Engineer: What surface of the target, ORF029, does this binder cover?

Analyst: It covers one face of a long helix, along with the neighbouring strands and loops of the N-terminal region. All structures and outcomes here come from computation, not measurement.

Engineer: The target sequence is: MIIEKVVYNIDNGQPFLVSLNEEGESIYPDFEYTETPIPEGIYQPIYFDVENNKWIGSTREEYESSLEETHQSGVDKDKIISDLTIQLAAQQDDITNLKELTASLSLALAQIQGGISNEV

The starting binder, a 70-residue minibinder with three helices, is: SSEDDERAERQIELMKEVLKRARRGGYDFEGLLRQMAEALREVAEETDDEALQRLARSFEDVVERFEERS

The two are predicted to dock like this:
């Protein structure tokens, strides 16, 4: 199962990760969706205006005002998301470092095979 | 191979973007994490990469905690 892209529910912005099944077919959600990402600065409640091709939603201040001060998640979502994001970033760095090393080795090999000494 | 590494990198970038948006609140966070955990598990198995296996396990552990705290 390979994630190929993300789509968003037009009624509430819920992301859905589109993946390939074992037969190589893309699995899309049952709800109406858009590939248009939700811009920064737009908060719940949110919907996608299909006619104007844009997201409509609340400001951060409006969203925070709709949350009562006693409202809380039973789980600290911000801490969990932050911890997982750090782990993803660390894995990304490892992949990027390997790509840079591979690119450096490929260039060095091409210089040896091509006799590029005259260009320096 | 280098195509497998590029595919893994694209998936990790997509996961980071989705988590950044989900952080704003009002989304089904558990369902998203389950999809990510399943994808990371498959990538880790295909590449035989121990770091990706640990990453997939971290996501699976978080999903289990959500399911137990209902």
């Amino acid at each position: 199962m390979i994630i190929e892209k993300v789509v968003y529910n037009i009624d509430n912005g819920q992301p859905f990760l589109v993946s390939l099944n074992e037969e190589g077919e893309s699995i899309y959600p049952d709800f109406e969706y858009t590939e248009t990402p939700i811009p920064e600065g737009i908060y719940q409640p949110i919907y996608f205006d299909v006619e104007n091709n844009k997201w409509i939603g609340s400001t951060r201040e409006e969203y925070e005002s709709s949350l009562e001060e006693t409202h809380q998640s039973g789980v600290d979502k911000d801490k969990i998301i932050s911890d997982l994001t750090i782990q993803l970033a660390a894995q990304q760095d490892d992949i990027t470092n390997l790509k840079e090393l591979t690119a450096s080795l490929s260039l060095a090999l091409a210089q040896i095979q091509g006799g590029i000494s005259n260009e320096v | 191979s280098s195509e497998d590494d590029e595919r893994a990198e694209r998936q990790i970038e997509l996961m980071k973007e989705v988590l950044k948006r989900a952080r704003r609140g009002g989304y089904d966070f558990e369902g998203l994490l389950r999809q990510m955990a399943e994808a990371l598990r498959e990538v880790a198995e295909e590449t035989d990469d121990e770091a990706l296996q640990r990453l997939a396990r971290s996501f699976e552990d978080v999903v289990e905690r959500f399911e137990e705290r209902s």

How do they fit together?

Analyst: The binder's first and third helices lie against target Leu84, Leu88 and Gln91, while its second reaches target Pro15 and Leu17. The loop after its first helix meets target Gln14. This design is the initial incumbent, the best so far, which each variant builds on and is compared with.

Engineer: Does Tyr27→Gln + Ala51→Phe make the binder bind the target better?

Analyst: No, it is predicted to bind worse. In the binder's loop, Tyr27 lies across target Gly13, Gln14, Pro15, Ile38 and Gln44. Glutamine gives up that spread for a contact with target Asn12 and a backbone hydrogen bond to Gln14. Phe51, on the third helix, gains packing against target Gln91, apparently too little to compensate.

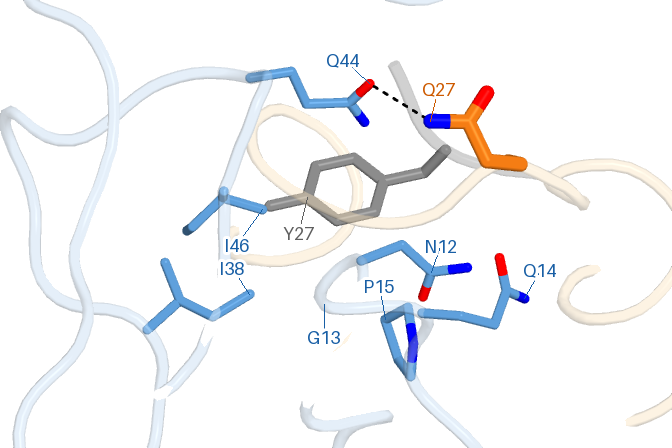
Tyr27→Gln beside target Gln14, Pro15 and Ile38, with the old side chain gray, the new one orange and target residues blue. Dashes in these pictures mark polar contacts in a single prediction; the text counts only contacts that most of the models share.

Engineer: Hypothetically, would Glu9→Lys + Glu13→Gln + Tyr27→Trp make binding worse or better?

Analyst: Worse, by prediction. Tryptophan keeps the tyrosine's contacts, and Gln13 remains marginal. On the first helix, however, Glu9 loses its hydrogen bond to target Gln92 and its salt bridge with Lys99. Putting a positive charge near that lysine is a plausible cause.

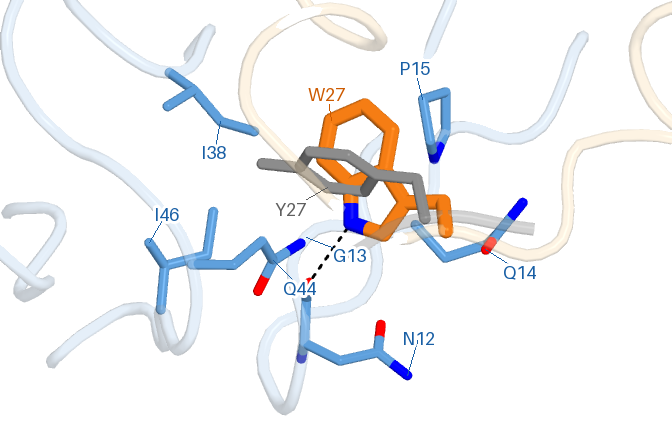
Tyr27→Trp among target Asn12, Gln14, Pro15 and Ile38.

Engineer: Would Ala22→Ile + Tyr27→Leu + Glu38→Leu disrupt binding?

Analyst: No, predicted binding looks undisturbed. Leu27 retains only target Gln14 and Gln44, but Ile22, late in the first helix, now reaches target Pro15 and Ile81. Position 38 contributes little either way. Gain and loss may cancel, and the starting design remains the incumbent.

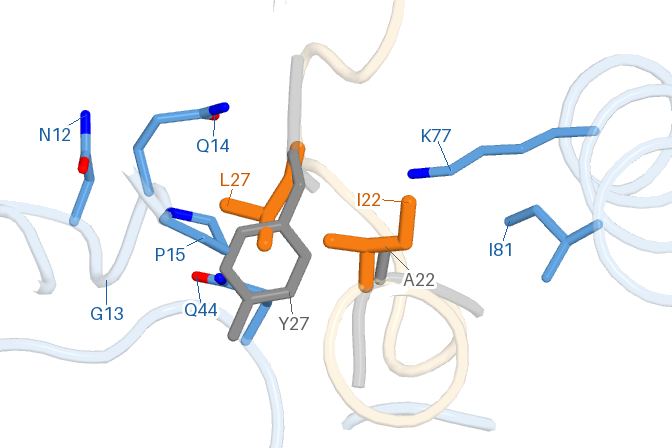
Tyr27→Leu + Ala22→Ile near target Gln14, Pro15, Gln44 and Ile81.

Engineer: Glu9→Leu + Glu13→Asp + Phe66→Leu would impair recognition of the target. True?

Analyst: Not true; recognition is predicted to improve. Leu9 rests against target Gln92 and Ile95, a suitable partner for a nonpolar side chain. The polar bonds of Glu9 pass to its neighbours: Asp13 bonds to target Gln92, and binder Glu6 pairs with target Lys99. Leu66 largely lets go of target Val75 and Ile80, so the gain probably comes from the first helix. All three changes enter the new incumbent.

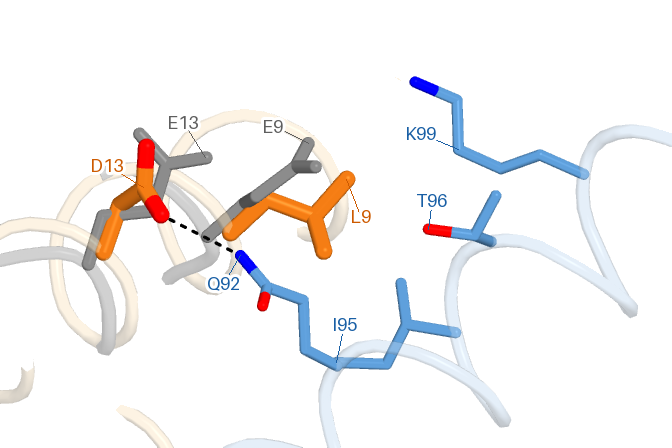
Glu9→Leu + Glu13→Asp beside target Gln92, Ile95 and Lys99.

Engineer: Does Arg23→Leu + Phe29→Val + Glu42→Asp improve binding?

Analyst: No, predicted binding falls. In the incumbent, Arg23 forms a salt bridge with target Asp78 and a hydrogen bond to Ser82, neither of which a leucine side chain can make. Phe29, on the second helix, covers target Lys77, Ile80 and Ile81, whereas valine only grazes Ile81. Asp42 keeps its bond to target Met1. The binder shifts, and its contacts with target Ile95 and Lys99 suffer too.

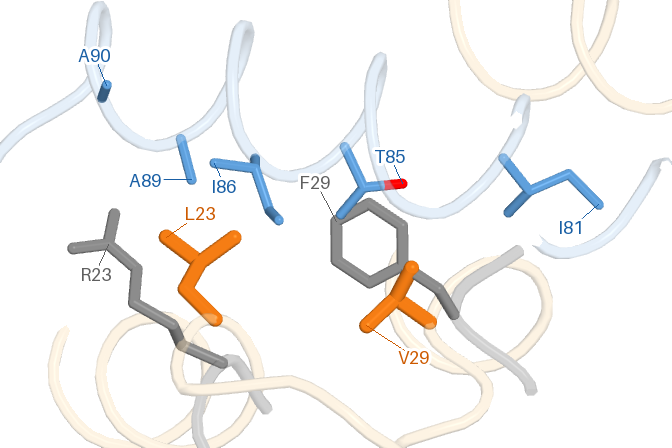
Arg23→Leu + Phe29→Val near target Ile81 and Thr85, with the old binder laid onto the new pose.

Engineer: Would Arg24→Trp + Leu32→Ile + Gln35→Trp leave binding worse or better?

Analyst: Worse, in the model. Arg24, at the end of the first helix, hydrogen-bonds to the backbone of target Ile38 and Gln44, while tryptophan merely leans on Tyr43. Trp35 likewise touches target Leu17 without the glutamine's bond to its backbone. Ile32 draws away from target Pro15 and Leu17. The added bulk seems a poor substitute for these specific interactions.

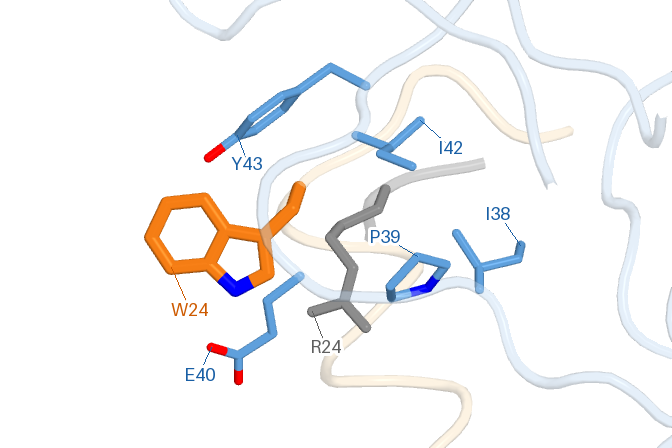
Arg24→Trp beside target Ile38, Glu40 and Tyr43.

Engineer: Would Gln35→Met + Glu38→Trp + Leu52→Glu disrupt binding?

Analyst: Yes, it is predicted to be severely disrupted. No reliable arrangement of the complex emerges, so the new contacts are unknown. Methionine cannot reproduce the bond from Gln35 to the backbone of target Leu17, Trp38 adds bulk where glutamate touches target Met1, and Glu52 puts a charge where leucine meets target Gln91. Any of these could contribute.

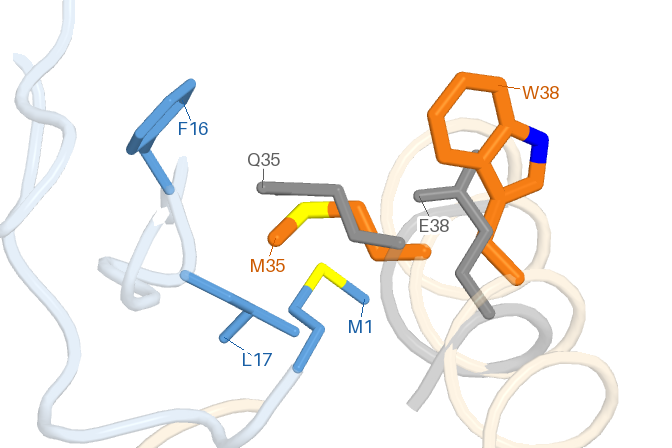
Gln35→Met + Glu38→Trp near target Met1, Phe16 and Leu17, with the variant laid onto the earlier design's pose.

Engineer: Ala22→Gly + Leu66→His would impair recognition. True?

Analyst: True, predicted recognition is far poorer. The backbone bond from Ala22 to target Lys77 disappears, and nearby binder Arg24 loses its bond to target Ile38. His66, on the third helix, actually touches target Ile80 more than leucine does. Glycine may loosen the first helix, but the contacts alone do not explain so large a drop.

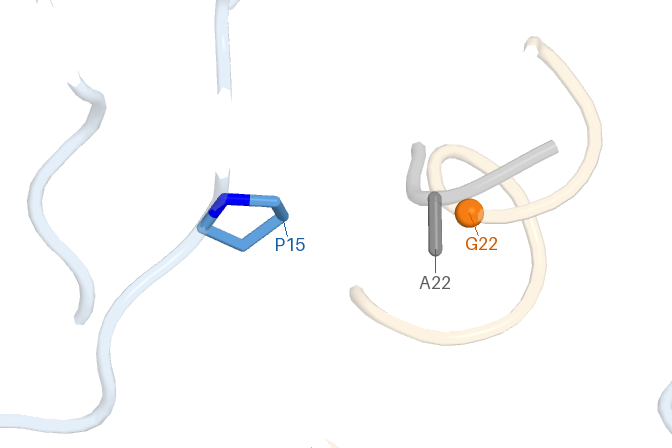
Ala22→Gly near target Pro15.

Engineer: Does Leu14→Val + Arg23→Trp + Phe29→Tyr make it bind better?

Analyst: No, it is expected to bind worse. The shorter Val14 scarcely reaches target Ile3. Trp23 turns to target Tyr43, abandoning the arginine's bonds with Asp78 and Ser82. Tyr29 keeps target Lys77 and Ile81 but loses Ile80, perhaps because its hydroxyl suits that nonpolar spot poorly.

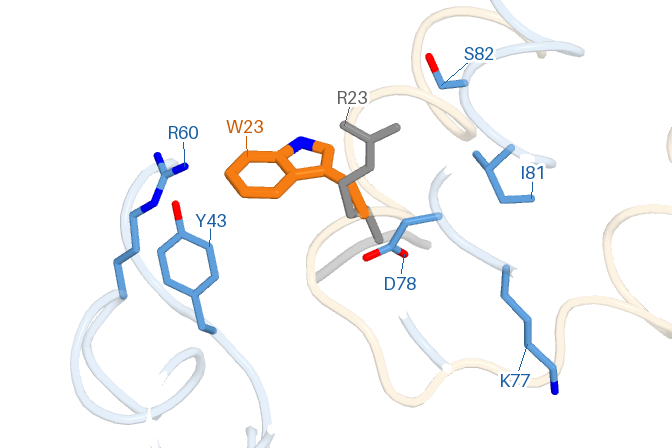
Arg23→Trp among target Tyr43, Asp78, Ile81 and Ser82.

Engineer: Hypothetically, is binding worse or better with Gly26→Tyr + Gln35→Leu + Glu42→Pro?

Analyst: Far worse, as modelled. Gly26, in the loop, makes a backbone-to-backbone bond with target Asn12, which tyrosine trades for contact with Pro15. Leu35 and Pro42 still touch target Leu17 and Met1 but no longer bond to their backbones. Proline may also distort the second helix.

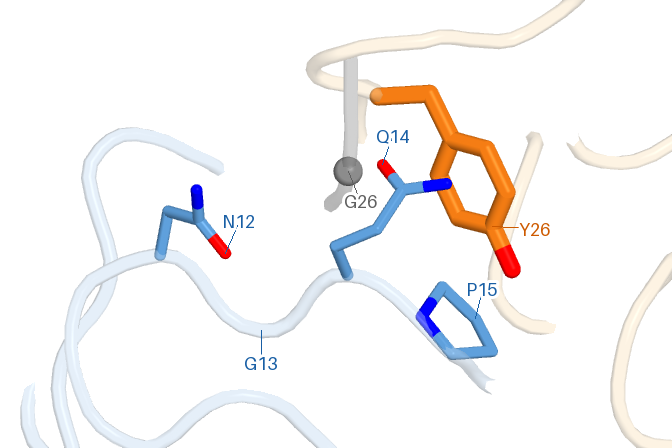
Gly26→Tyr beside target Asn12, Gln14 and Pro15.

Engineer: Would Asp13→Glu + Tyr27→Phe disrupt binding?

Analyst: No, computed binding is about the same. Either acid at position 13 bonds to target Gln92. Tyr27 in this incumbent touches target Asn12 and bonds to Gln14, while phenylalanine lies over Gly13, Gln14 and Pro15. The hydroxyl therefore seems dispensable, but neither change is kept.

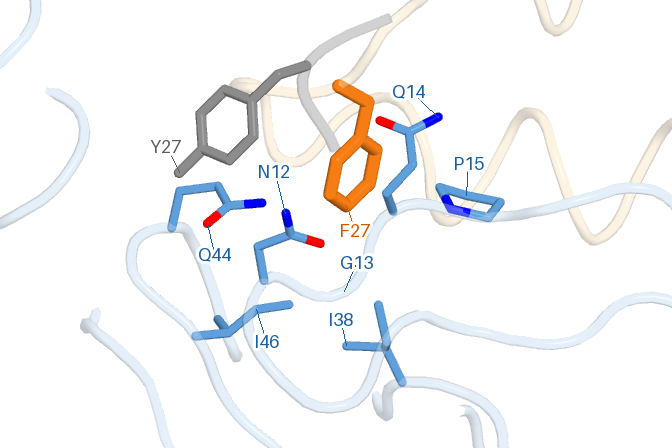
Tyr27→Phe beside target Asn12, Gly13, Gln14 and Pro15.

Engineer: Ala8→Tyr + Phe29→Leu + Gln35→Tyr would impair recognition. True?

Analyst: True, the prediction is far worse, and the binder finds no trustworthy placement. The changes remove the Phe29 ring from target Ile80 and Ile81, replace the glutamine that bonds to target Leu17, and enlarge a residue that only brushes target Ile95. The first two echo earlier losses, though their shares cannot be separated.

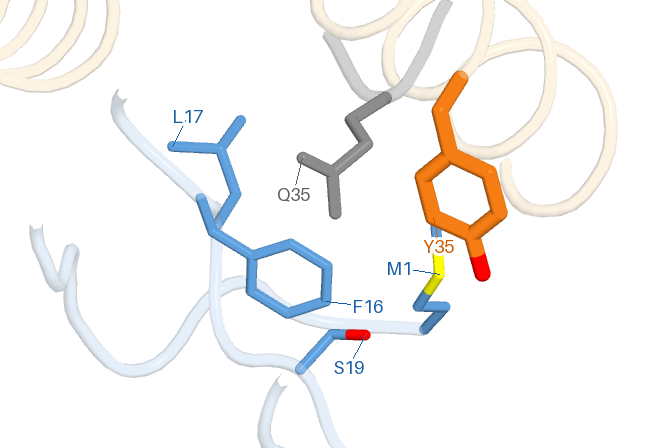
Gln35→Tyr near target Phe16 and Leu17, with the variant laid onto the earlier design's pose.

Engineer: Does Arg7→Phe + Arg24→Ile + Asp28→His strengthen binding?

Analyst: No, predicted binding is much weaker. Phe7 still touches target Ile2, and His28 retains the backbone bond to target Gln14. Ile24 nestles against target Ile38, Tyr43 and Gln44 and gains a backbone bond to Tyr63, but loses the arginine's bonds to Ile38 and Gln44. That stretch of target may need a polar partner, although the size of the loss is not obvious from the contacts.

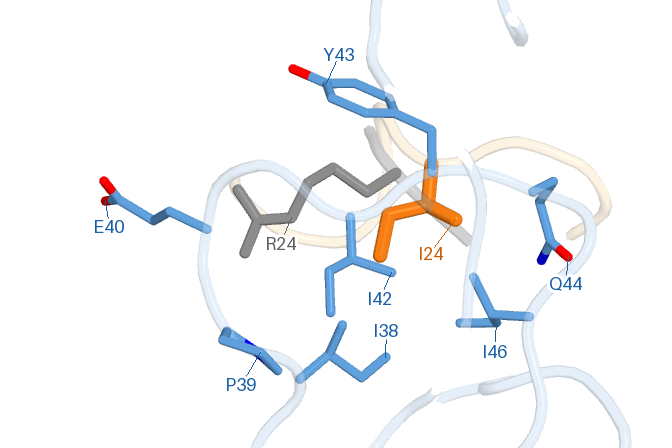
Arg24→Ile among target Ile38, Tyr43 and Gln44.

Engineer: Would Lys16→Glu + Arg21→Lys make binding worse or better?

Analyst: Much worse, according to the prediction. Both lie on the first helix. Glu16 stays on target Leu88 but exchanges a bond with Gln92 for one with the backbone of Ala89. Lys21 keeps contact with target Tyr8 while losing Pro37 and the bond to Ile38, with no new bond in return. Binder Glu6 also parts from target Lys99, so the damage may be spread along the helix.

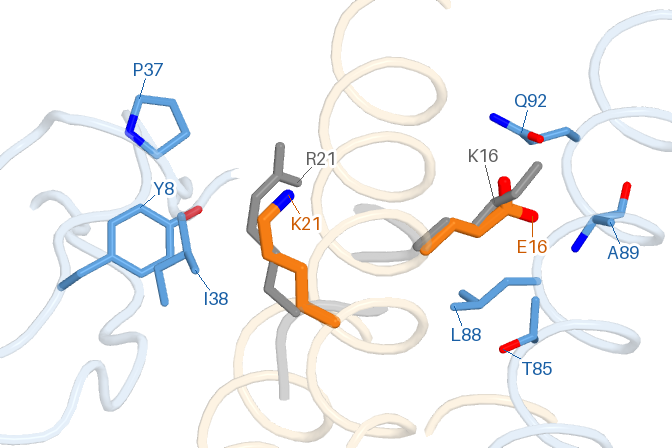
Lys16→Glu + Arg21→Lys near target Tyr8, Ile38, Leu88 and Gln92.

Engineer: Would Arg21→Glu + Arg24→Gln disrupt binding?

Analyst: No, it is predicted to enhance binding. Glu21 also gives up target Pro37 and Ile38, but unlike lysine it hydrogen-bonds to Tyr8. Gln24 fits against target Ile38 and Tyr43, bonds to the backbone of Pro39 and Ile42, and preserves the backbone link to Gln44. An amide can both donate and accept hydrogen bonds, which probably suits this exposed loop. Binder Leu14, Met15 and Leu19 gain nonpolar contacts as well. The pair carries forward into the new incumbent.

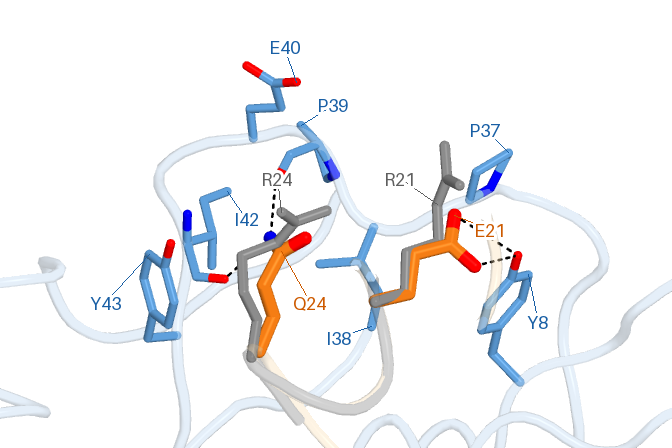
Arg21→Glu + Arg24→Gln among target Tyr8, Pro39, Ile42 and Tyr43.

Engineer: Leu9→Phe + Val62→Met would impair recognition. True?

Analyst: True, modelled recognition declines. Phe9 keeps target Gln92 and Ile95, yet binder Asp5 and Leu52 both lose Ile95, suggesting that the ring crowds them. On the third helix, Met62 holds target Ile80 but loses Leu84, whereas valine touches both.

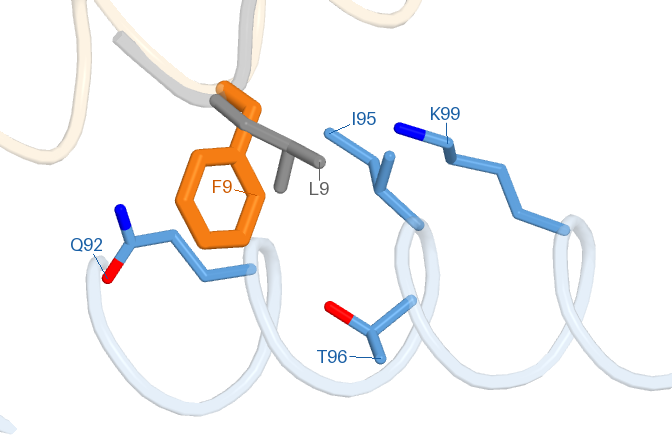
Leu9→Phe beside target Gln92 and Ile95.

Engineer: Does Gln11→Tyr + Leu32→Phe + Glu42→Asp make it bind better?

Analyst: No, predicted binding goes down. Phe32 matches the leucine's contacts with target Pro15 and Leu17. Tyr11 and Asp42 keep their bonds to the backbone of target Ile3 and Met1, but both lose Ile2. Binder Arg7, Leu14 and Met15 also lose contacts at the target's N-terminus, so a looser grip there is a likely explanation.

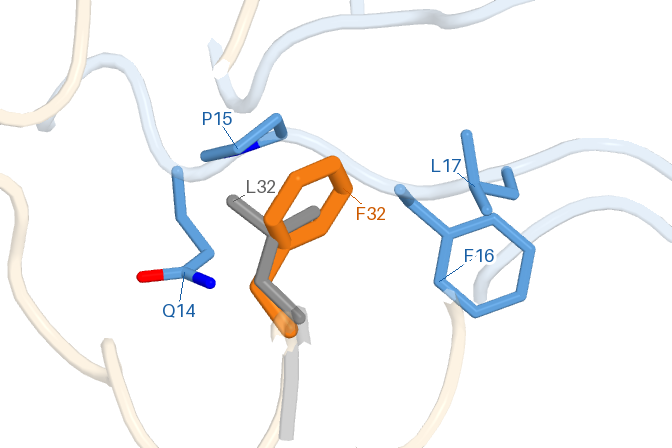
Leu32→Phe beside target Pro15 and Leu17.

Engineer: Which design comes out best overall?

Analyst: The one combining Glu9→Leu + Glu13→Asp + Phe66→Leu with Arg21→Glu + Arg24→Gln. It is predicted to bind far better than the start, with a confidently modelled interface.

Its sequence is: SSEDDERALRQIDLMKEVLKEARQGGYDFEGLLRQMAEALREVAEETDDEALQRLARSFEDVVERLEERS

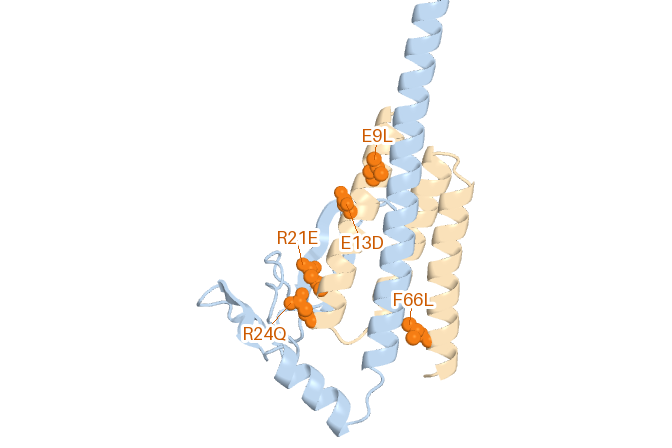
The whole final complex, with the target pale blue, the binder pale orange and side chains that differ from the start as orange spheres.

Engineer: So what does this target want from a binder?

Analyst: The predictions favor a nonpolar centre edged with hydrogen bonds, though the changes come in groups, so each position's role is an inference. Binder Leu9, Ile12, Met15, Leu19, Phe29, Leu55, Phe59 and Val62 cover the target's helix from Ile80 to Ile95. Binder Leu14, Val18 and Leu32 cover target Ile3, Val6, Pro15 and Leu17.

Around that centre, they favor side chains that reach the target's backbone: Gln11 for target Ile3, Gln24 for Pro39 and Ile42, Gln35 for Leu17, and Glu42 for Met1. They also favor an acid at binder position 13 for target Gln92, Glu21 for target Tyr8, Arg23 for target Asp78, and Glu6 for target Lys99. Binder position 27 tolerates phenylalanine, and leucine in the company of Ile22.

The changes to avoid, on these predictions, are nonpolar or aromatic replacements at binder positions 23, 24 and 35, substitutes for Phe29 or Gly26, glycine or proline within the helices, and lysine or a bulky ring at position 9.